A proline in a loop of the target, an NlpC/P60 domain-containing protein, marked the spot where a loop and the helix of our 63-residue minibinder both came to rest. The structures and outcomes I will describe were all computed, with each effect judged from a predicted interface rather than measured.

Here is the target: MLGKAMTLLGVPYKRGGSSSETGFDCSGFVRHIYETSVGRLLPRRADEQAKTTEKIERNDLNPGDLVFFNTMRRTFSHVGIYIGDGKFIHAPSAGKAVRVDDLRAAYWTKRFTGARRVQEPLTTDPTNP

And here is the starting binder: DKKEKYYMFIIIKKNKIYILIESKKEAYLFKTKEKRISKKRIRLYYFIYKFIFGNLELFVIDQ

This is the structural model for those sequences.
């Protein structure tokens, strides 16, 4: 077969789980994905992830952008990663399986708090390795 | 079927990036607002979709 496209990325598939010692909560999953895929270390808590990322409009979402929800009577209390077509991937609660849900579903639409974009350093940042 | 084979195509046209993911049963076309895409961004996308689809092979098409 012609599976040579992966050499262009230089990235094999990473093993499926992350650390399973504590399981994923929502922000732990997001942190894991960004760290393991592109080496970007995000804060541990969802609300801190929101504060350190660029606010964007829902209509400007790209795959990889963060979507936040009020699931525990707190804004920015839940976070997932937008994957296109109105859908996002997230860890719904600690220790639960990661799954895909739809922003347009009533439950998530009602709780949507905002969208954010993780900024990548353009070139080099001597204070941030 | 959980083991269905999917193919992911990142299609790079001059100022537009598209993501096509397809199998024998279904296809998804995701448009992005990005004008250019880095290798890191491609890795991010692949990792995310690999998590969703499991059996995923990536192709980058630069036009």
């Amino acid at each position: 077969m012609l599976g040579k496209a992966m050499t262009l990325l230089g990235v094999p598939y990473k093993r499926g789980g992350s650390s399973s010692e504590t399981g994923f909560d929502c922000s732990g999953f997001v942190r894991h994905i960004y760290e393991t895929s592109v080496g970007r270390l995000l804060p541990r808590r969802a609300d801190e992830q929101a504060k350190t990322t660029e606010k964007i409009e829902r209509n400007d979402l790209n795959p990889g952008d963060l979507v936040f929800f009020n699931t525990m009577r707190r804004t920015f209390s839940h976070v997932g990663i937008y994957i296109g077509d109105g859908k996002f991937i997230h860890a719904p609660s600690a220790g639960k399986a990661v799954r895909v849900d739809d922003l347009r579903a009533a439950y998530w639409t009602k709780r949507f708090t905002g969208a954010r974009r993780v900024q990548e350093p353009l070139t080099t940042d001597p204070t941030n390795p | 079927d959980k083991k269905e084979k999917y193919y992911m195509f990142i299609i790079i046209k001059k100022n537009k990036i598209y993501i096509l993911i397809e199998s024998k049963k279904e296809a998804y076309l995701f448009k992005t607002k990005e004008k250019r895409i880095s290798k890191k961004r491609i890795r991010l996308y692949y990792f995310i979709y690999k998590f969703i689809f499991g059996n995923l092979e990536l192709f980058v098409i630069d036009q």

That proline was the target's P63, touched by binder T32 and Y45. Farther along the binder's helix, I48, F51 and I52 covered a hydrophobic patch that included target F29, I81, I83 and I89. Each trial was made from the best design so far, the current lead.

Trial 1 combined R41P and L44E, and predicted binding moved downward from the start. Both sat in the binder's helix, where R41 had made a salt bridge with target D65 and a hydrogen bond to the P63 backbone, and L44 had rested on target Y34. The variant could not be placed reliably, but proline may have strained the helix, and glutamate is costly to bury.

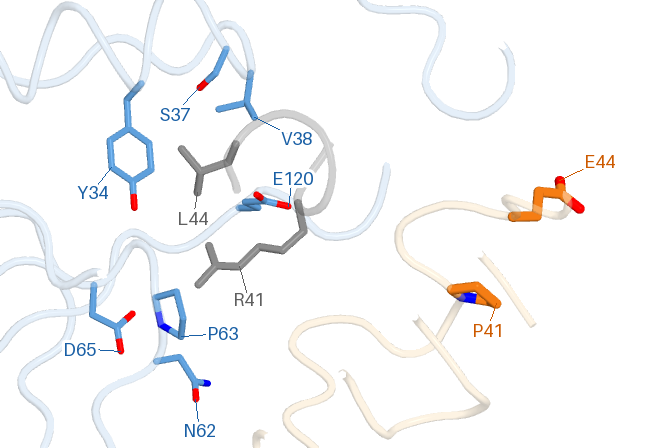
R41P and L44E are overlaid on the earlier pose near target Y34, P63 and D65, with old side chains gray, new ones orange and target residues blue. Each close-up shows one of several predicted models, with close polar atoms joined by dashes; the text follows the consensus of the predictions, so the two can differ.

In trial 2, with R41Y and K50L, modelled binding was worse than that of the current lead. Again the binder's placement was uncertain. Its K50 had made no lasting contact, so the loss of arginine's polar interactions seemed the likelier cause.

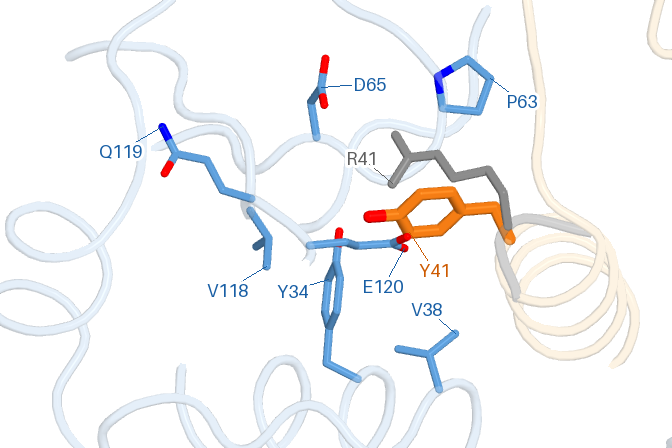
R41Y is overlaid on the earlier pose beside target P63, D65 and E120.

After K40F and F51E in trial 3, predicted binding improved greatly. Early in the helix, lysine had touched only target V38, whereas phenylalanine also reached E120 and P121, and an aromatic face is a good partner for proline. Binder E51 kept target F29 and traded I89 and V98 for I33. I suspect the new ring helped, though neither edit was isolated. Both were carried forward.

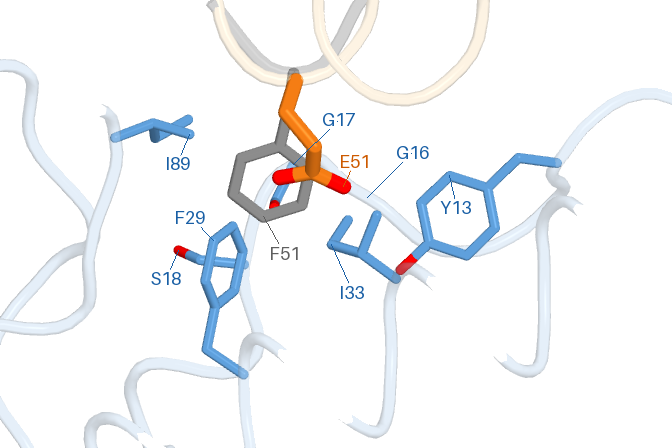
F51E is shown with target F29, I33 and I89.

Trial 4, F30Y with F47A, was predicted to enhance affinity. On the binder's third strand, Y30 added target I83 to its contacts with G84 and D85. In the helix, F47 had leaned on target T36 and S37, while alanine only grazed I33 and S37. The binder shifted, perhaps settling better with less bulk there, although its R41 and R43 lost hydrogen bonds to the target backbone. This became the current lead.

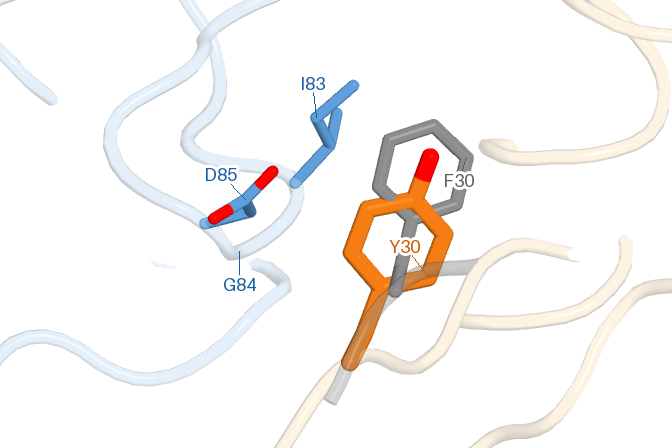
F30Y is shown beside target I83, G84 and D85.

Computationally, the binder carrying E34G and A47P in trial 5 bound far less favorably than the current lead. Glycine removed a hydrogen bond from the binder's loop to target N62. P47 touched target S37, but proline in mid-helix disrupts backbone hydrogen bonding, and neighboring binder I48 lost target I83. Either edit could have been responsible.

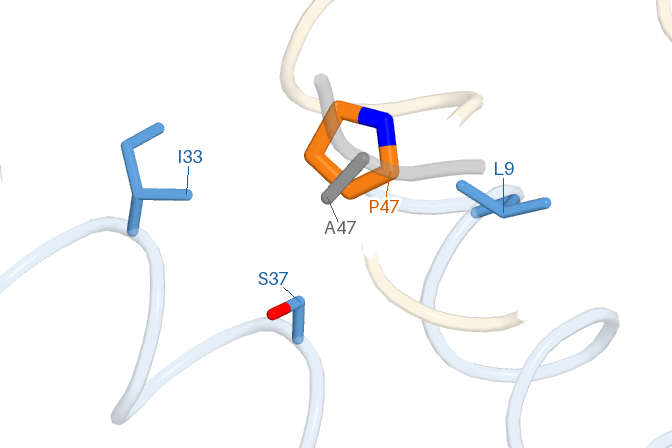
A47P is shown with target I33 and S37.

Trial 6 brought I17V, F40Y and A47F, and per the model, binding moved downward. Binder position 17 made no consistent contact, and Y40 kept the same partners as phenylalanine. F47 returned to target T36 and S37 while binder I48 slipped off target I83, which suggested that a ring at 47 displaced the helix.

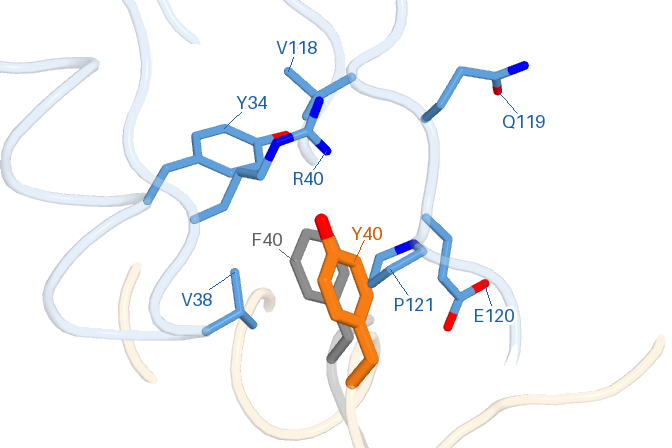
F40Y is shown among target V38, E120 and P121.

With I19S, F40D and I52M in trial 7, expected binding was far worse than that of the current lead. On the binder's second strand, S19 gave up target P63, and in the helix M52 lost target I89. D40 kept only target V38, and its negative charge may have been unwelcome near E120. Packing had thinned at every edited site, so I cannot single one out.

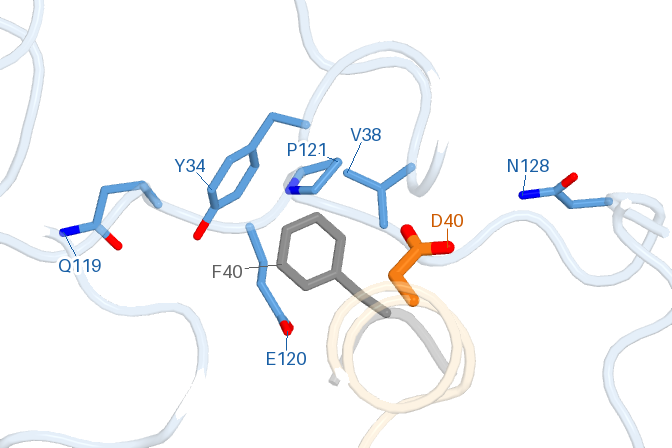
F40D is shown with target V38, E120 and P121.

After F40L and K50S in trial 8, computed binding deteriorated sharply. Binder K50 had merely brushed target Y13, so serine seemed to forfeit little. Leucine still met target V38 but missed E120 and P121, a hint that being hydrophobic was not enough at position 40.

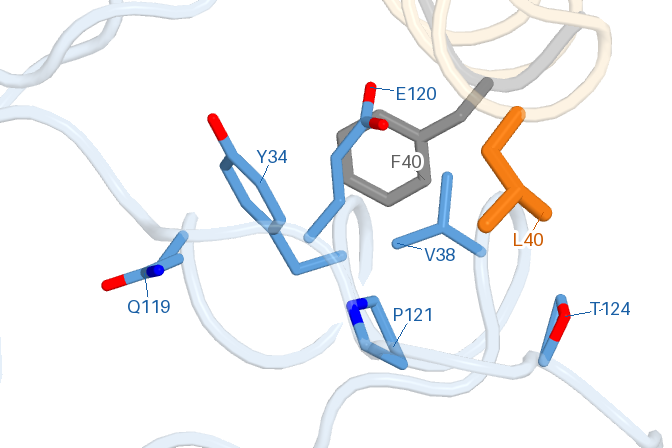
F40L is shown near target V38, E120 and P121.

Trial 9, S38R with G54T, was predicted to lower affinity greatly. Both were binder loop positions. S38 had hydrogen-bonded to target E120, which arginine hardly touched despite its complementary charge. Position 54 had no stable contact either way, though threonine may have resisted a turn that glycine allowed.

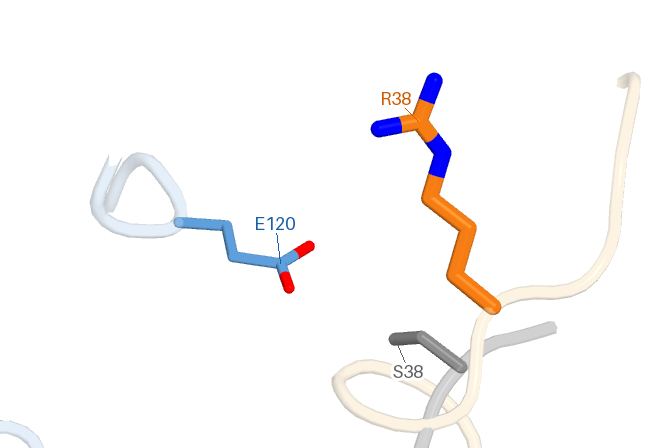
S38R is shown with target E120.

In trial 10, the binder carrying E34D and A47L bound comparably to the current lead in the model. The shorter aspartate kept the hydrogen bond to target N62, and leucine lay against target I33, T36 and S37. That added packing brought no evident gain, and neither edit was kept.

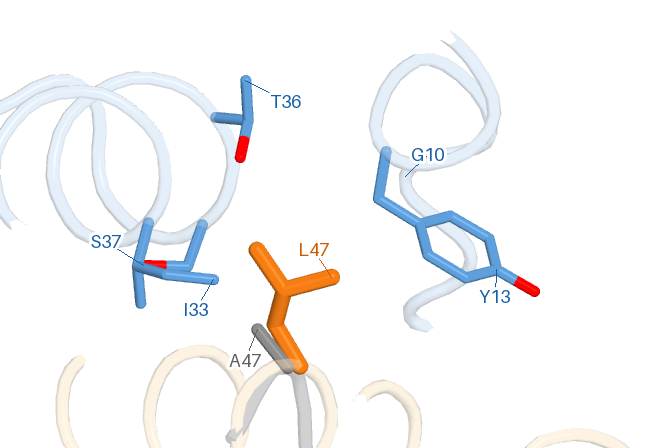
A47L is shown beside target I33, T36 and S37.

Trial 11 paired T32H with Y45N, and predicted binding moved neither up nor down. Binder position 32 switched from target P63 to N62, while N45 stayed on P63. Binder E34 left N62 for a salt bridge with target R117, and binder R41 paired with target D65. Gains may have balanced losses, and the current lead stood.

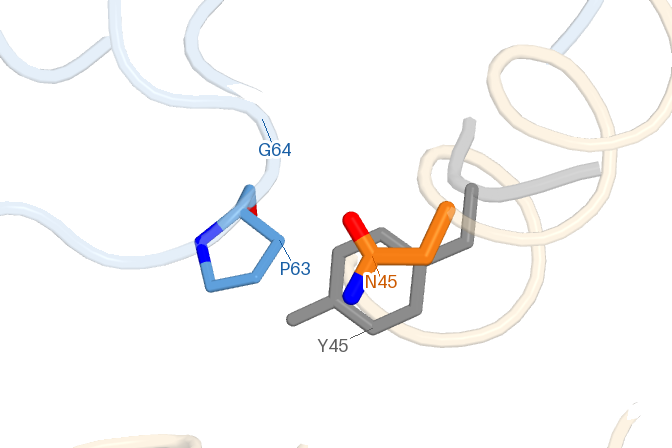
Y45N is shown with target P63 and G64.

With F40I and K50Q in trial 12, modelled binding was far worse than that of the current lead. Glutamine lost only a glancing contact with target Y13. Isoleucine, like leucine and aspartate before it, held target V38 without reaching E120 or P121, which again pointed to the missing ring.

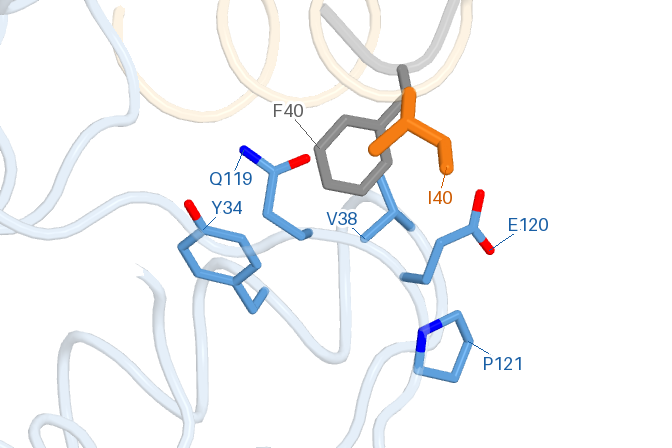
F40I is shown near target V38, E120 and P121.

After I17V, Y30F and F40Y in trial 13, predicted binding improved. V17 stayed clear of the target, F30 let go of target I83, and Y40 retained target V38, E120 and P121. The binder shifted, and its Y45 gained a hydrogen bond to the target's P63 backbone. I17V and F40Y had also appeared in trial 6, so the different result presumably came from having F30 and A47 alongside them. All three edits entered the current lead.

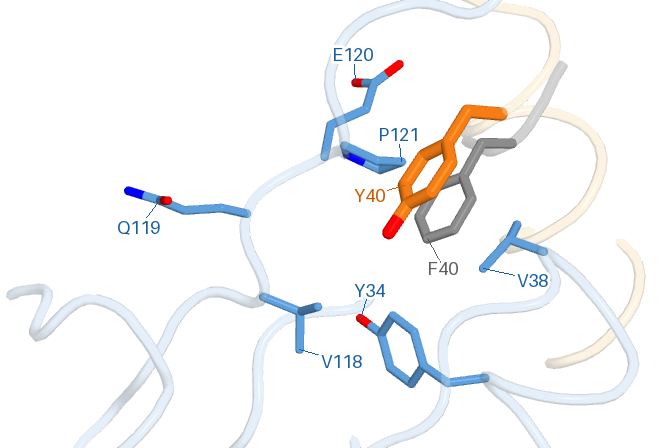
F40Y is shown with target Y34, V38, E120 and P121.

Trial 14, Y40F with I48L, came out as affinity-lowering in the prediction. The ring kept its partners, and leucine covered target I81 and I83 just as isoleucine had. The contacts did not explain the drop.

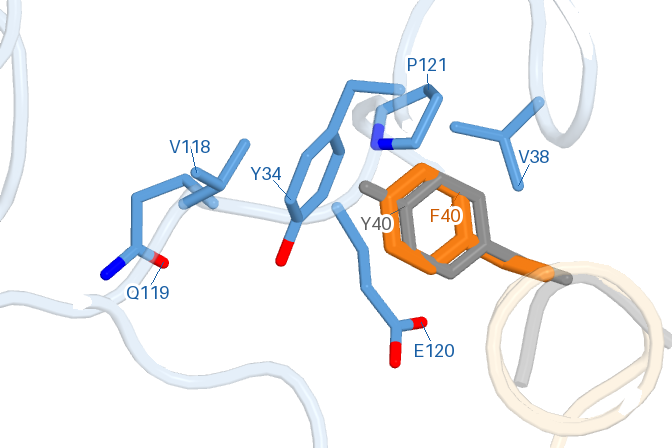
Y40F is shown among target V38, E120 and P121.

Computationally, the binder with Y28D and Y45L in trial 15 bound on par with the current lead. On the third strand, Y28 had only skimmed target L8, and aspartate lost that touch. L45 gave up hydrogen bonds to target N62 and P63 but still rested on the proline, while binder R41 bonded to the P63 backbone, possibly compensating. Neither edit was retained.

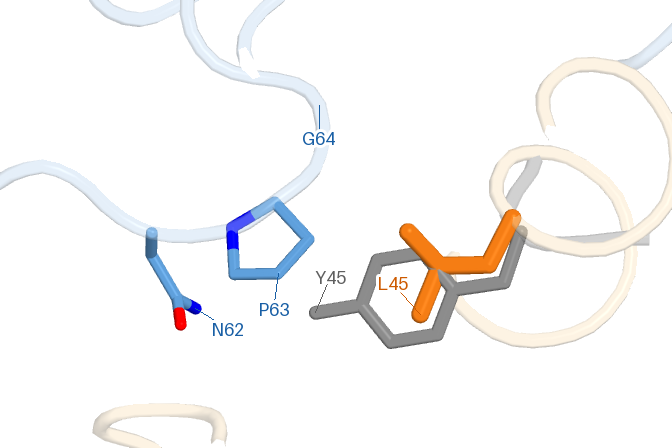
Y45L is shown beside target N62, P63 and G64.

Trial 16 introduced L20V and T32L, and predicted binding moved steeply downward. L32 touched target P63 as threonine had, but binder K33 and Y45 lost contacts with target N62, and binder E51 lost target I33. Leucine may have crowded the loop, or V20, on a strand away from the target, may have loosened the binder's own fold.

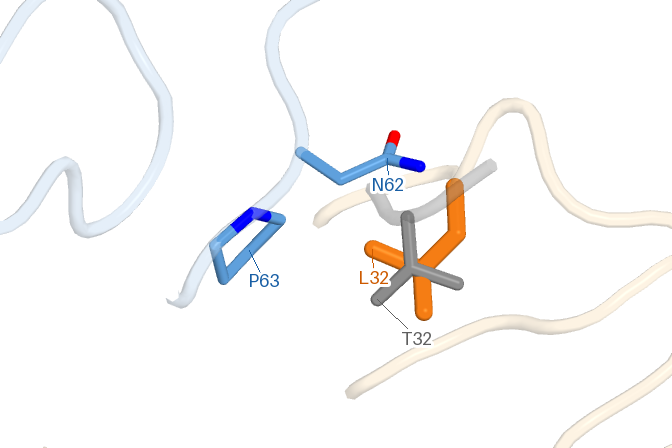
T32L is shown with target N62 and P63.

The best design overall was therefore that of trial 13. It differed from the start by I17V, K40Y, F47A and F51E, and was predicted, with a confidently modelled interface, to bind far better.

Here is its sequence: DKKEKYYMFIIIKKNKVYILIESKKEAYLFKTKEKRISKYRIRLYYAIYKEIFGNLELFVIDQ

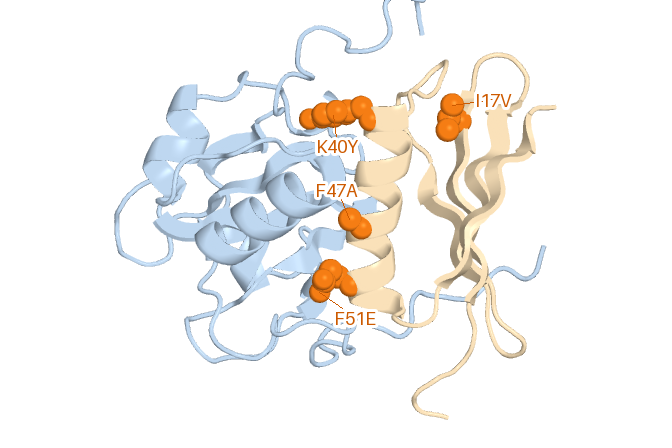
The whole final complex is shown with the target pale blue, the binder pale orange and the side chains that differ from the start as orange spheres.

So what did this target want from a binder? Edits always came in groups, so the answer is an inference. The predictions most clearly favored an aromatic ring at binder position 40, spanning target V38, E120 and P121. The best design also held hydrophobic L44, I48 and I52 against target Y34, I81, I83, I89 and V100, with Y49 bonded to the target's I83 backbone and F30 lying over target G84 and D85. Its polar anchors were K33 and an acid at 34 for target N62, and a small serine at 38 for target E120. Position 45 tolerated several side chains that kept contact with target P63, and position 47 fared best with alanine or leucine. The predictions disfavored variants with proline in the helix, an aliphatic or acidic residue at 40, an acid at 44, leucine at 32, arginine at 38, or proline or tyrosine in place of R41.